The target is the NIF system FeS cluster assembly NifU N-terminal domain-containing protein from Candidatus Roizmanbacteria.

Target sequence: MNIYSEIVLEHYKNPHNYGSISKANKKTVLFNPSCGDRIEMEAVFTKKKLEEIKFRGQGCAISIASASMLTDYVKNKANEDLQKLDKEFMIKMLGINLGPSRIKCALLPLEALHNLINSKS

Starting nanobody, numbered sequentially: EVQLVESGGGLVQPGGSLTLSCAASGFTSSILGMAWYRQAPGKKRELVAGIEDDGTTGYMDSVKGRFTISRDNAKNSVYLQMNSLRAEDTAVYYCAAVTYRRGRFSEYWGQGTLVTVSS

Computed backbone of the complex, before any changes:
Amino acid sequence: MNIYSEIVLEHYKNPHNYGSISKANKKTVLFNPSCGDRIEMEAVFTKKKLEEIKFRGQGCAISIASASMLTDYVKNKANEDLQKLDKEFMIKMLGINLGPSRIKCALLPLEALHNLINSKS
Amino acid sequence: EVQLVESGGGLVQPGGSLTLSCAASGFTSSILGMAWYRQAPGKKRELVAGIEDDGTTGYMDSVKGRFTISRDNAKNSVYLQMNSLRAEDTAVYYCAAVTYRRGRFSEYWGQGTLVTVSS
Repeated sequence: MNIYSEIVLEHYKNPHNYGSISKANKKTVLFNPSCGDRIEMEAVFTKKKLEEIKFRGQGCAISIASASMLTDYVKNKANEDLQKLDKEFMIKMLGINLGPSRIKCALLPLEALHNLINSKS
Repeated sequence: EVQLVESGGGLVQPGGSLTLSCAASGFTSSILGMAWYRQAPGKKRELVAGIEDDGTTGYMDSVKGRFTISRDNAKNSVYLQMNSLRAEDTAVYYCAAVTYRRGRFSEYWGQGTLVTVSS
């Protein structure tokens, strides 16, 4: 089984939603030294939904691709729908088999998103 | 002027301990996270440990149980307690800080402190 699909590699090489937001109302930074990852994430939330999201970071292909694919998915989603996203969603979205150590890489962007949802402004 | 100044490096025997310190000064905004990186000669810089503004910590696998990162929010300082040191821990250790102000993340680095683990 190829651990990296063409879609995952494309999101790693050309990450979507990479950058910064000038008027973000939520932000977070997370470290995952097990994978050598650091992710910075910014968003614009209204009362009901996530309108804009961007990330920057360093890390393995899985963490970058996960962030790219997740941020594509969650734009304009209702806040209540974002709370439902879990490990199973992330694994299905990536569409590849991951060993236990690589799953932490895949979940870092989801942890960042949950921090954004649950943080105070 | 924003500065990160590392201290506490030196020569230590295998099995020994060192405490690294990183003092942050000149920051006008909150530091969202601080981390220790290291770079051995001829190798790429690697993330060793990180600490987030809520106190959450993380460690690279090879240092778990031996190294402890901690933070003094009042002083904007971060520490790395390194126990049970091994030859492979020899490197220049760098402190890094991530801040956020006016819609922008900024990253700051210290100059590094050398840790040598040798008999």

All structures and binding effects described here are computed rather than measured.

## Candidate 1: Tyr100Lys and Glu107Ser

In the binder's CDR3 loop, Tyr100 rests against target Lys27 and hydrogen-bonds to Glu42, while Glu107 forms a salt bridge with target Arg38. Variant Tyr100Lys/Glu107Ser shows a large loss in predicted affinity. No reliable pose emerges, and losing either the ring or the salt bridge could be responsible.

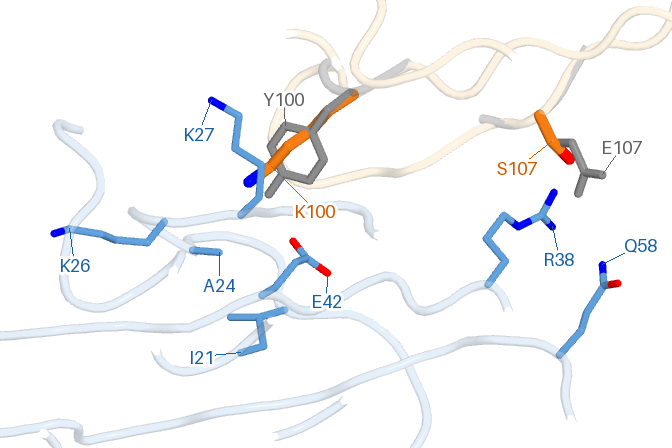
Tyr100Lys and Glu107Ser are overlaid on the parent pose near target Lys27, Arg38 and Glu42, with old side chains gray, new ones orange and target residues blue. Throughout, dashed lines are the polar contacts of just the one model drawn; the text counts only contacts that most of the models share.

## Candidate 2: Gly103Tyr

Gly103 in CDR3 grazes target Ser20, Ile21, Ser22 and Glu42. Gly103Tyr leaves predicted binding about the same. The ring lies against target Ser22, Lys23 and Ala24, but this added contact apparently contributes little. The parent sequence is kept.

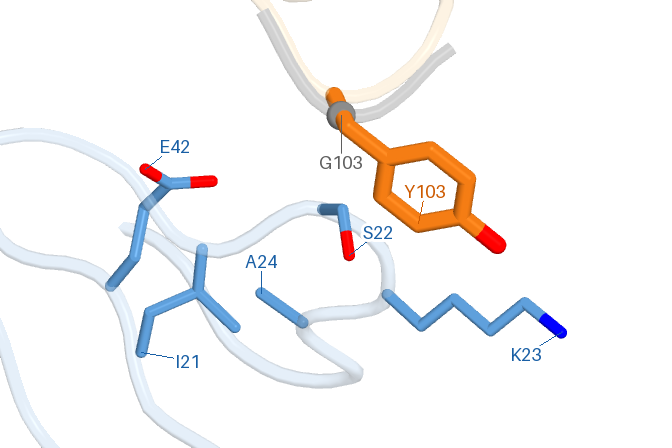
Gly103Tyr is shown beside target Ser22, Lys23 and Ala24.

## Candidate 3: Glu52Ala and Tyr100Lys

Glu52 in CDR2 contacts target Leu30 and Phe31, hydrogen-bonding to the latter's backbone, while Tyr100 meets target Lys27 and Glu42. Following Glu52Ala and Tyr100Lys, the modelled complex is far less stable. Its geometry is uncertain. Lys100, shared with candidate 1, is a suspect, but neither mutation is isolated.

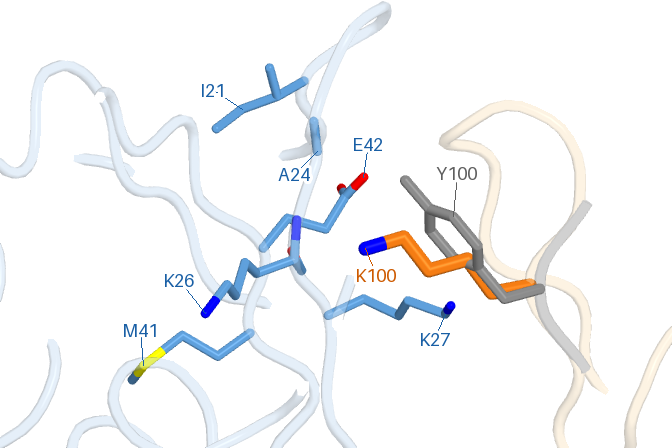
Tyr100Lys is overlaid on the parent pose near target Lys27 and Glu42.

## Candidate 4: Val98Ile

Val98 in CDR3 only just reaches target Val29, Arg38 and Glu40. Val98Ile yields a binder predicted to be tighter. Isoleucine settles against target Val29 and Arg38, its extra carbon probably filling space over these strands. This candidate becomes the parent sequence.

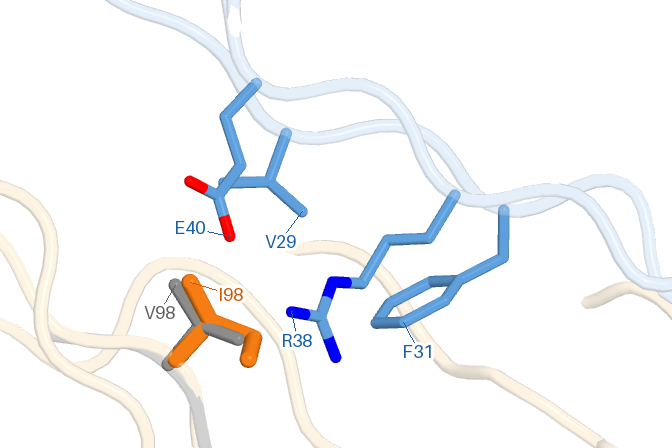
Val98Ile is shown with target Val29, Phe31, Arg38 and Glu40.

## Candidate 5: Ile98Val and Ser106Tyr

Ile98 contacts target Val29 and Arg38, whereas Ser106 in CDR3 has no lasting partner. If the binder takes on Ile98Val and Ser106Tyr, its engagement is expected to be impaired. Val98 reaches the same residues and Tyr106 gains no steady contact, so the contacts explain little, although candidate 4 implicates the return to valine.

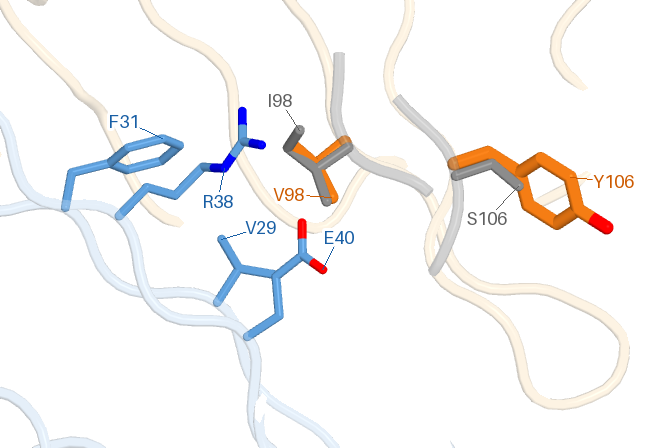
Ile98Val and Ser106Tyr appear with target Val29 and Arg38.

## Candidate 6: Gly58Arg and Tyr100Gly

Gly58 in CDR2 brushes target Pro33, and Tyr100 engages target Lys27 and Glu42. Variant Gly58Arg/Tyr100Gly shows a loss in computed affinity. Arg58 contacts target Leu30 and Phe31, adding a hydrogen bond to the Phe31 backbone and a salt bridge to target Glu111. Gly100 scarcely reaches target Lys27, so losing the tyrosine may outweigh these additions.

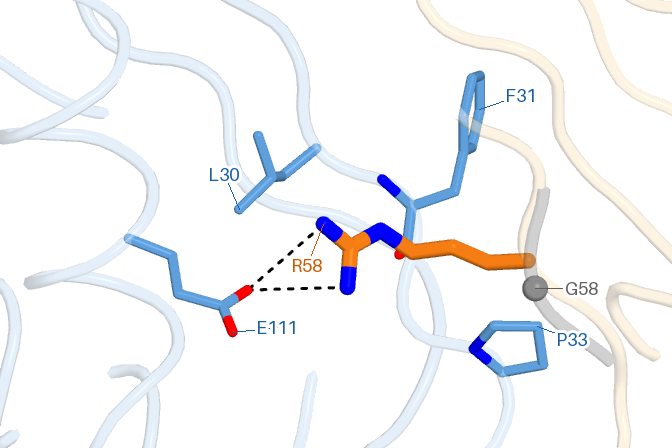
Gly58Arg is shown with target Leu30, Phe31, Pro33 and Glu111.

## Candidate 7: Ile98Phe and Phe105Met

Ile98 sits against target Val29 and Arg38, and Phe105, also in CDR3, covers target Val29, Glu40, Met41 and Glu42. Together, Ile98Phe and Phe105Met make predicted binding much weaker. No dependable pose results. Crowding at position 98 and loss of the flat ring at 105 are both plausible causes.

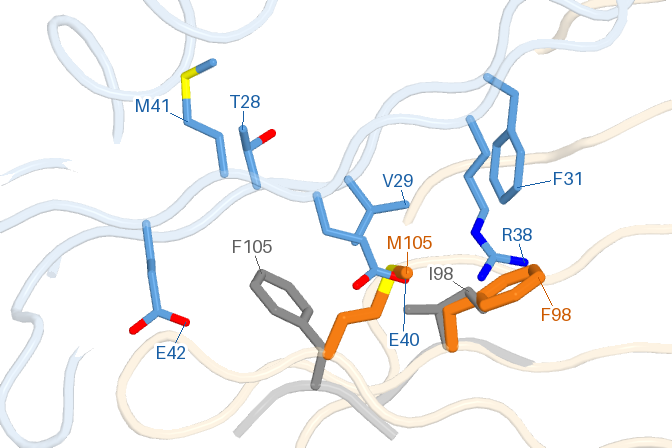
Ile98Phe and Phe105Met are overlaid on the parent pose near target Val29, Arg38, Glu40 and Glu42.

## Candidate 8: Gly50Tyr and Tyr59Trp

In CDR2, Gly50 lightly touches target Phe31 and Pro33, and Tyr59 skims target Pro33 and Ser34. Following Gly50Tyr and Tyr59Trp, the complex is predicted to be far less stable. The binder cannot be placed reliably. Both mutations add bulk, which may obstruct the approach to target Pro33.

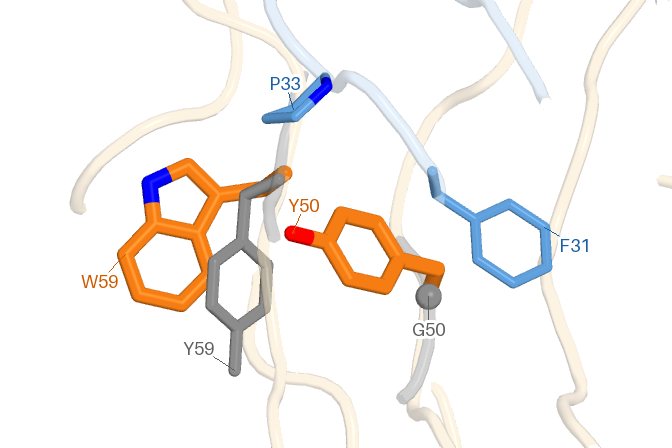
Gly50Tyr and Tyr59Trp appear with target Phe31 and Pro33.

## Candidate 9: Gly50Asn

Gly50, close to target Phe31 and Pro33, now changes alone. Gly50Asn yields a much looser binder in the prediction. No clear pose is found, suggesting that even a modest polar side chain fits poorly beside these nonpolar rings.

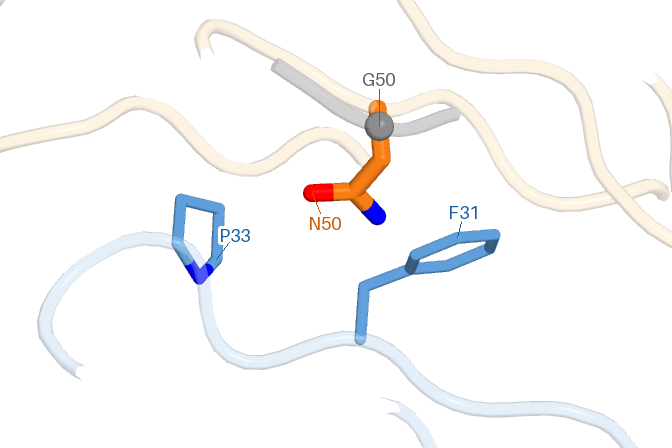
Gly50Asn is shown beside target Phe31 and Pro33.

## Candidate 10: Gly50Trp and Ile98Tyr

Gly50 borders target Phe31 and Pro33, while Ile98 leans on target Val29 and Arg38. If the binder takes on Gly50Trp and Ile98Tyr, its engagement is expected to be severely impaired. The pose is unresolved, and either large ring could crowd the interface.

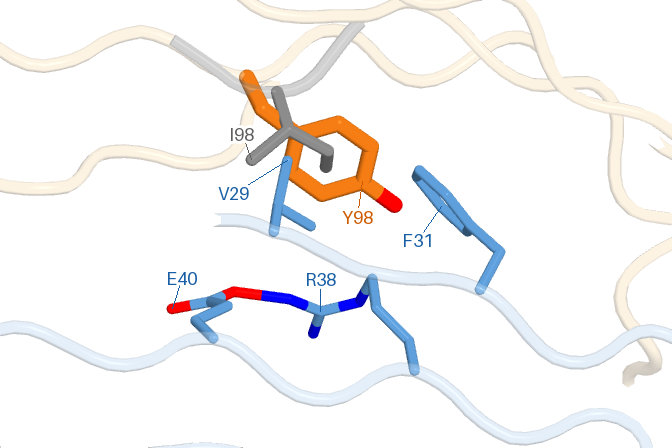
Ile98Tyr is shown with target Val29, Phe31, Arg38 and Glu40.

## Candidate 11: Met34Leu

Met34 in CDR1 makes marginal contact with target Phe31. Variant Met34Leu shows essentially no change in predicted affinity. Leucine is just as marginal, so this hydrophobic exchange probably leaves the interface undisturbed. It is not carried forward.

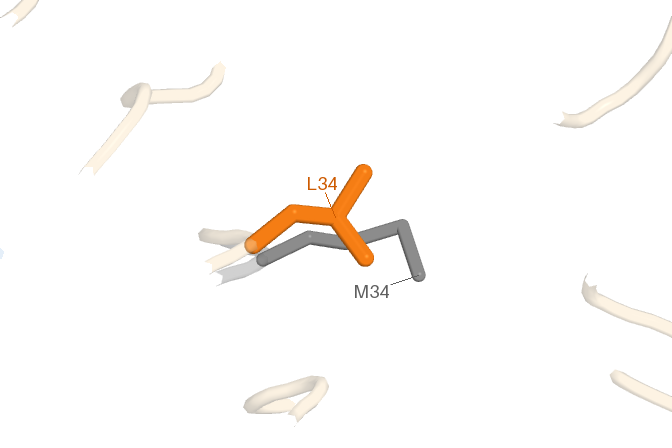
Met34Leu is shown with no target residue near enough to draw.

## Candidate 12: Gly58Asp

Gly58 makes glancing contact with target Pro33. Gly58Asp makes computed binding weaker. Aspartate rests on that proline, while binder Met60 loses contact with it and binder Tyr37 and Leu47 reach target Asp37. Placing a carboxylate against a nonpolar ring may cost more than these contacts return.

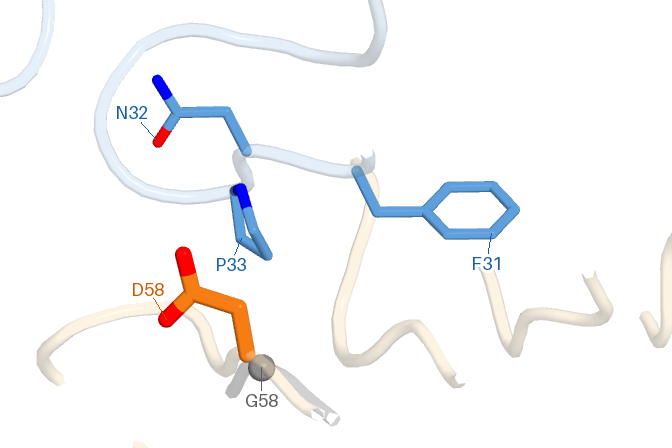
Gly58Asp appears beside target Phe31, Asn32 and Pro33.

## Candidate 13: Tyr100Glu

Tyr100 lies against target Lys27 and Glu42, hydrogen-bonding to the latter. Following Tyr100Glu, the modelled complex is far less stable. No trustworthy pose remains. This single mutation supports a need for the tyrosine, consistent with the lysine and glycine variants, and repulsion from target Glu42 may add to the cost.

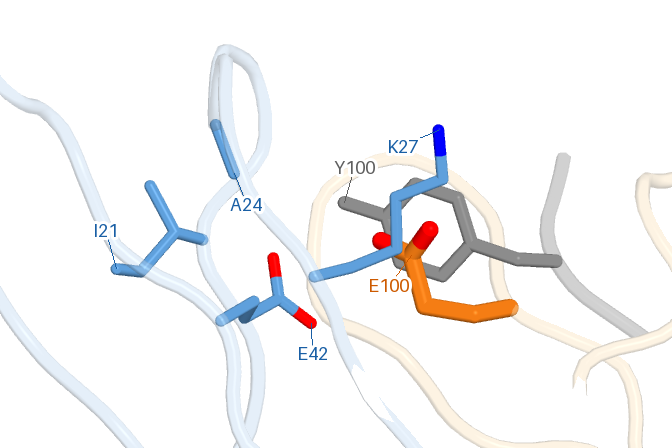
Tyr100Glu is overlaid on the parent pose near target Lys27 and Glu42.

## Candidate 14: Gly58Ser and Glu107Asp

Gly58 grazes target Pro33, and Glu107 pairs with target Arg38. Gly58Ser and Glu107Asp, applied together, yield a binder predicted to be tighter. Ser58 nestles against target Pro33, Asp107 keeps the salt bridge despite nearby target Glu40, and Ile98 gains contact with target Phe31. A small neutral side chain and a shorter acid may allow a closer fit, but neither can be credited alone. This candidate becomes the parent sequence.

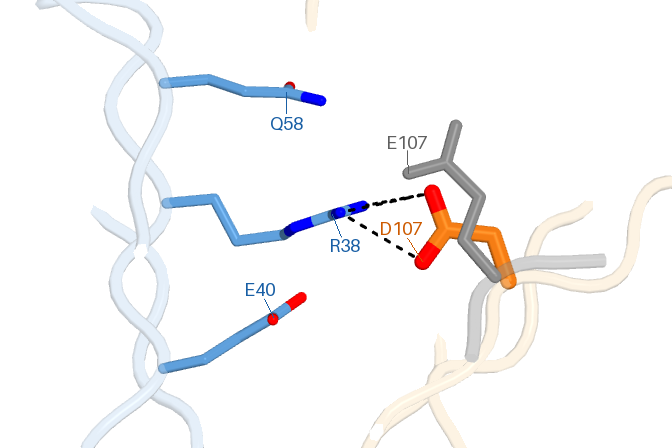
Glu107Asp is shown with target Arg38, Glu40 and Gln58.

## Candidate 15: Ile98Tyr and Thr99Leu

Ile98 now contacts target Val29, Phe31, Arg38 and Glu40, while its neighbor Thr99 has no steady partner. If the binder takes on Ile98Tyr and Thr99Leu, its engagement is expected to be greatly impaired. Tyr98 retains only target Phe31 and Arg38, Leu99 remains unengaged, and binder Asp107 loses its salt bridge. The ring may disrupt the fit around target Arg38, although Leu99 could also alter the loop.

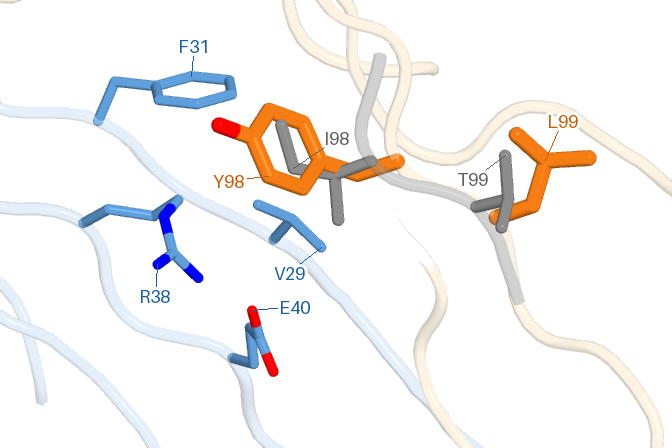
Ile98Tyr and Thr99Leu appear with target Val29, Phe31, Arg38 and Glu40.

## Candidate 16: Phe105His

Phe105 spreads over target Thr28, Glu40, Met41 and Glu42. Variant Phe105His shows a loss in predicted affinity. Histidine hydrogen-bonds to both glutamates and reaches target Arg56, but gives up target Thr28 and Met41. Because polar groups must shed water to pair, the new bonds probably fail to repay the lost nonpolar packing.

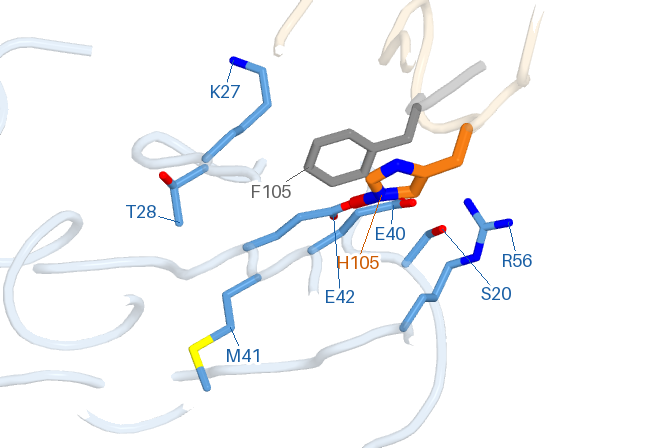
Phe105His is shown with target Thr28, Glu40, Met41, Glu42 and Arg56.

## What the target wants from a binder

The best design is candidate 14, carrying Gly58Ser, Val98Ile and Glu107Asp. It is predicted to bind far better than the starting nanobody, and its interface is modelled with moderate confidence.

Final sequence: EVQLVESGGGLVQPGGSLTLSCAASGFTSSILGMAWYRQAPGKKRELVAGIEDDGTTSYMDSVKGRFTISRDNAKNSVYLQMNSLRAEDTAVYYCAAITYRRGRFSDYWGQGTLVTVSS

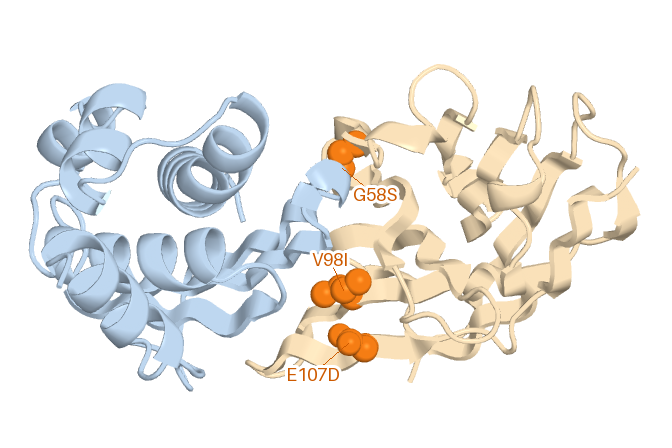
The final complex shows the target in pale blue and the binder in pale orange, with mutated side chains as orange spheres.

Against the target's strands, the predictions favor a CDR3 with four features. Branched, aliphatic Ile98 fits over target Val29, Phe31, Arg38 and Glu40. Tyr100 offers a ring to target Lys27 and a hydrogen bond to Glu42. Phe105 lays a nonpolar ring over target Thr28 and Glu40 through Glu42. An acid at 107 pairs with target Arg38, with aspartate favored when accompanied by Ser58.

Around target Phe31 and Pro33, the predictions favor glycine at binder position 50 and a small, neutral residue at 58. Binder Ala35, Leu47 and Met60 supply further packing, while Glu52 and Asp61 hydrogen-bond to target Phe31 and Ser34, respectively, although none of these five is tested alone.

The predictions discourage enlarging binder Gly50, placing aspartate at 58, replacing Tyr100 or exchanging Phe105 for histidine. Aromatic residues at 98 also look unfavorable, though they appear only alongside other mutations. Added contacts alone do not ensure better predicted binding, especially when existing packing is lost.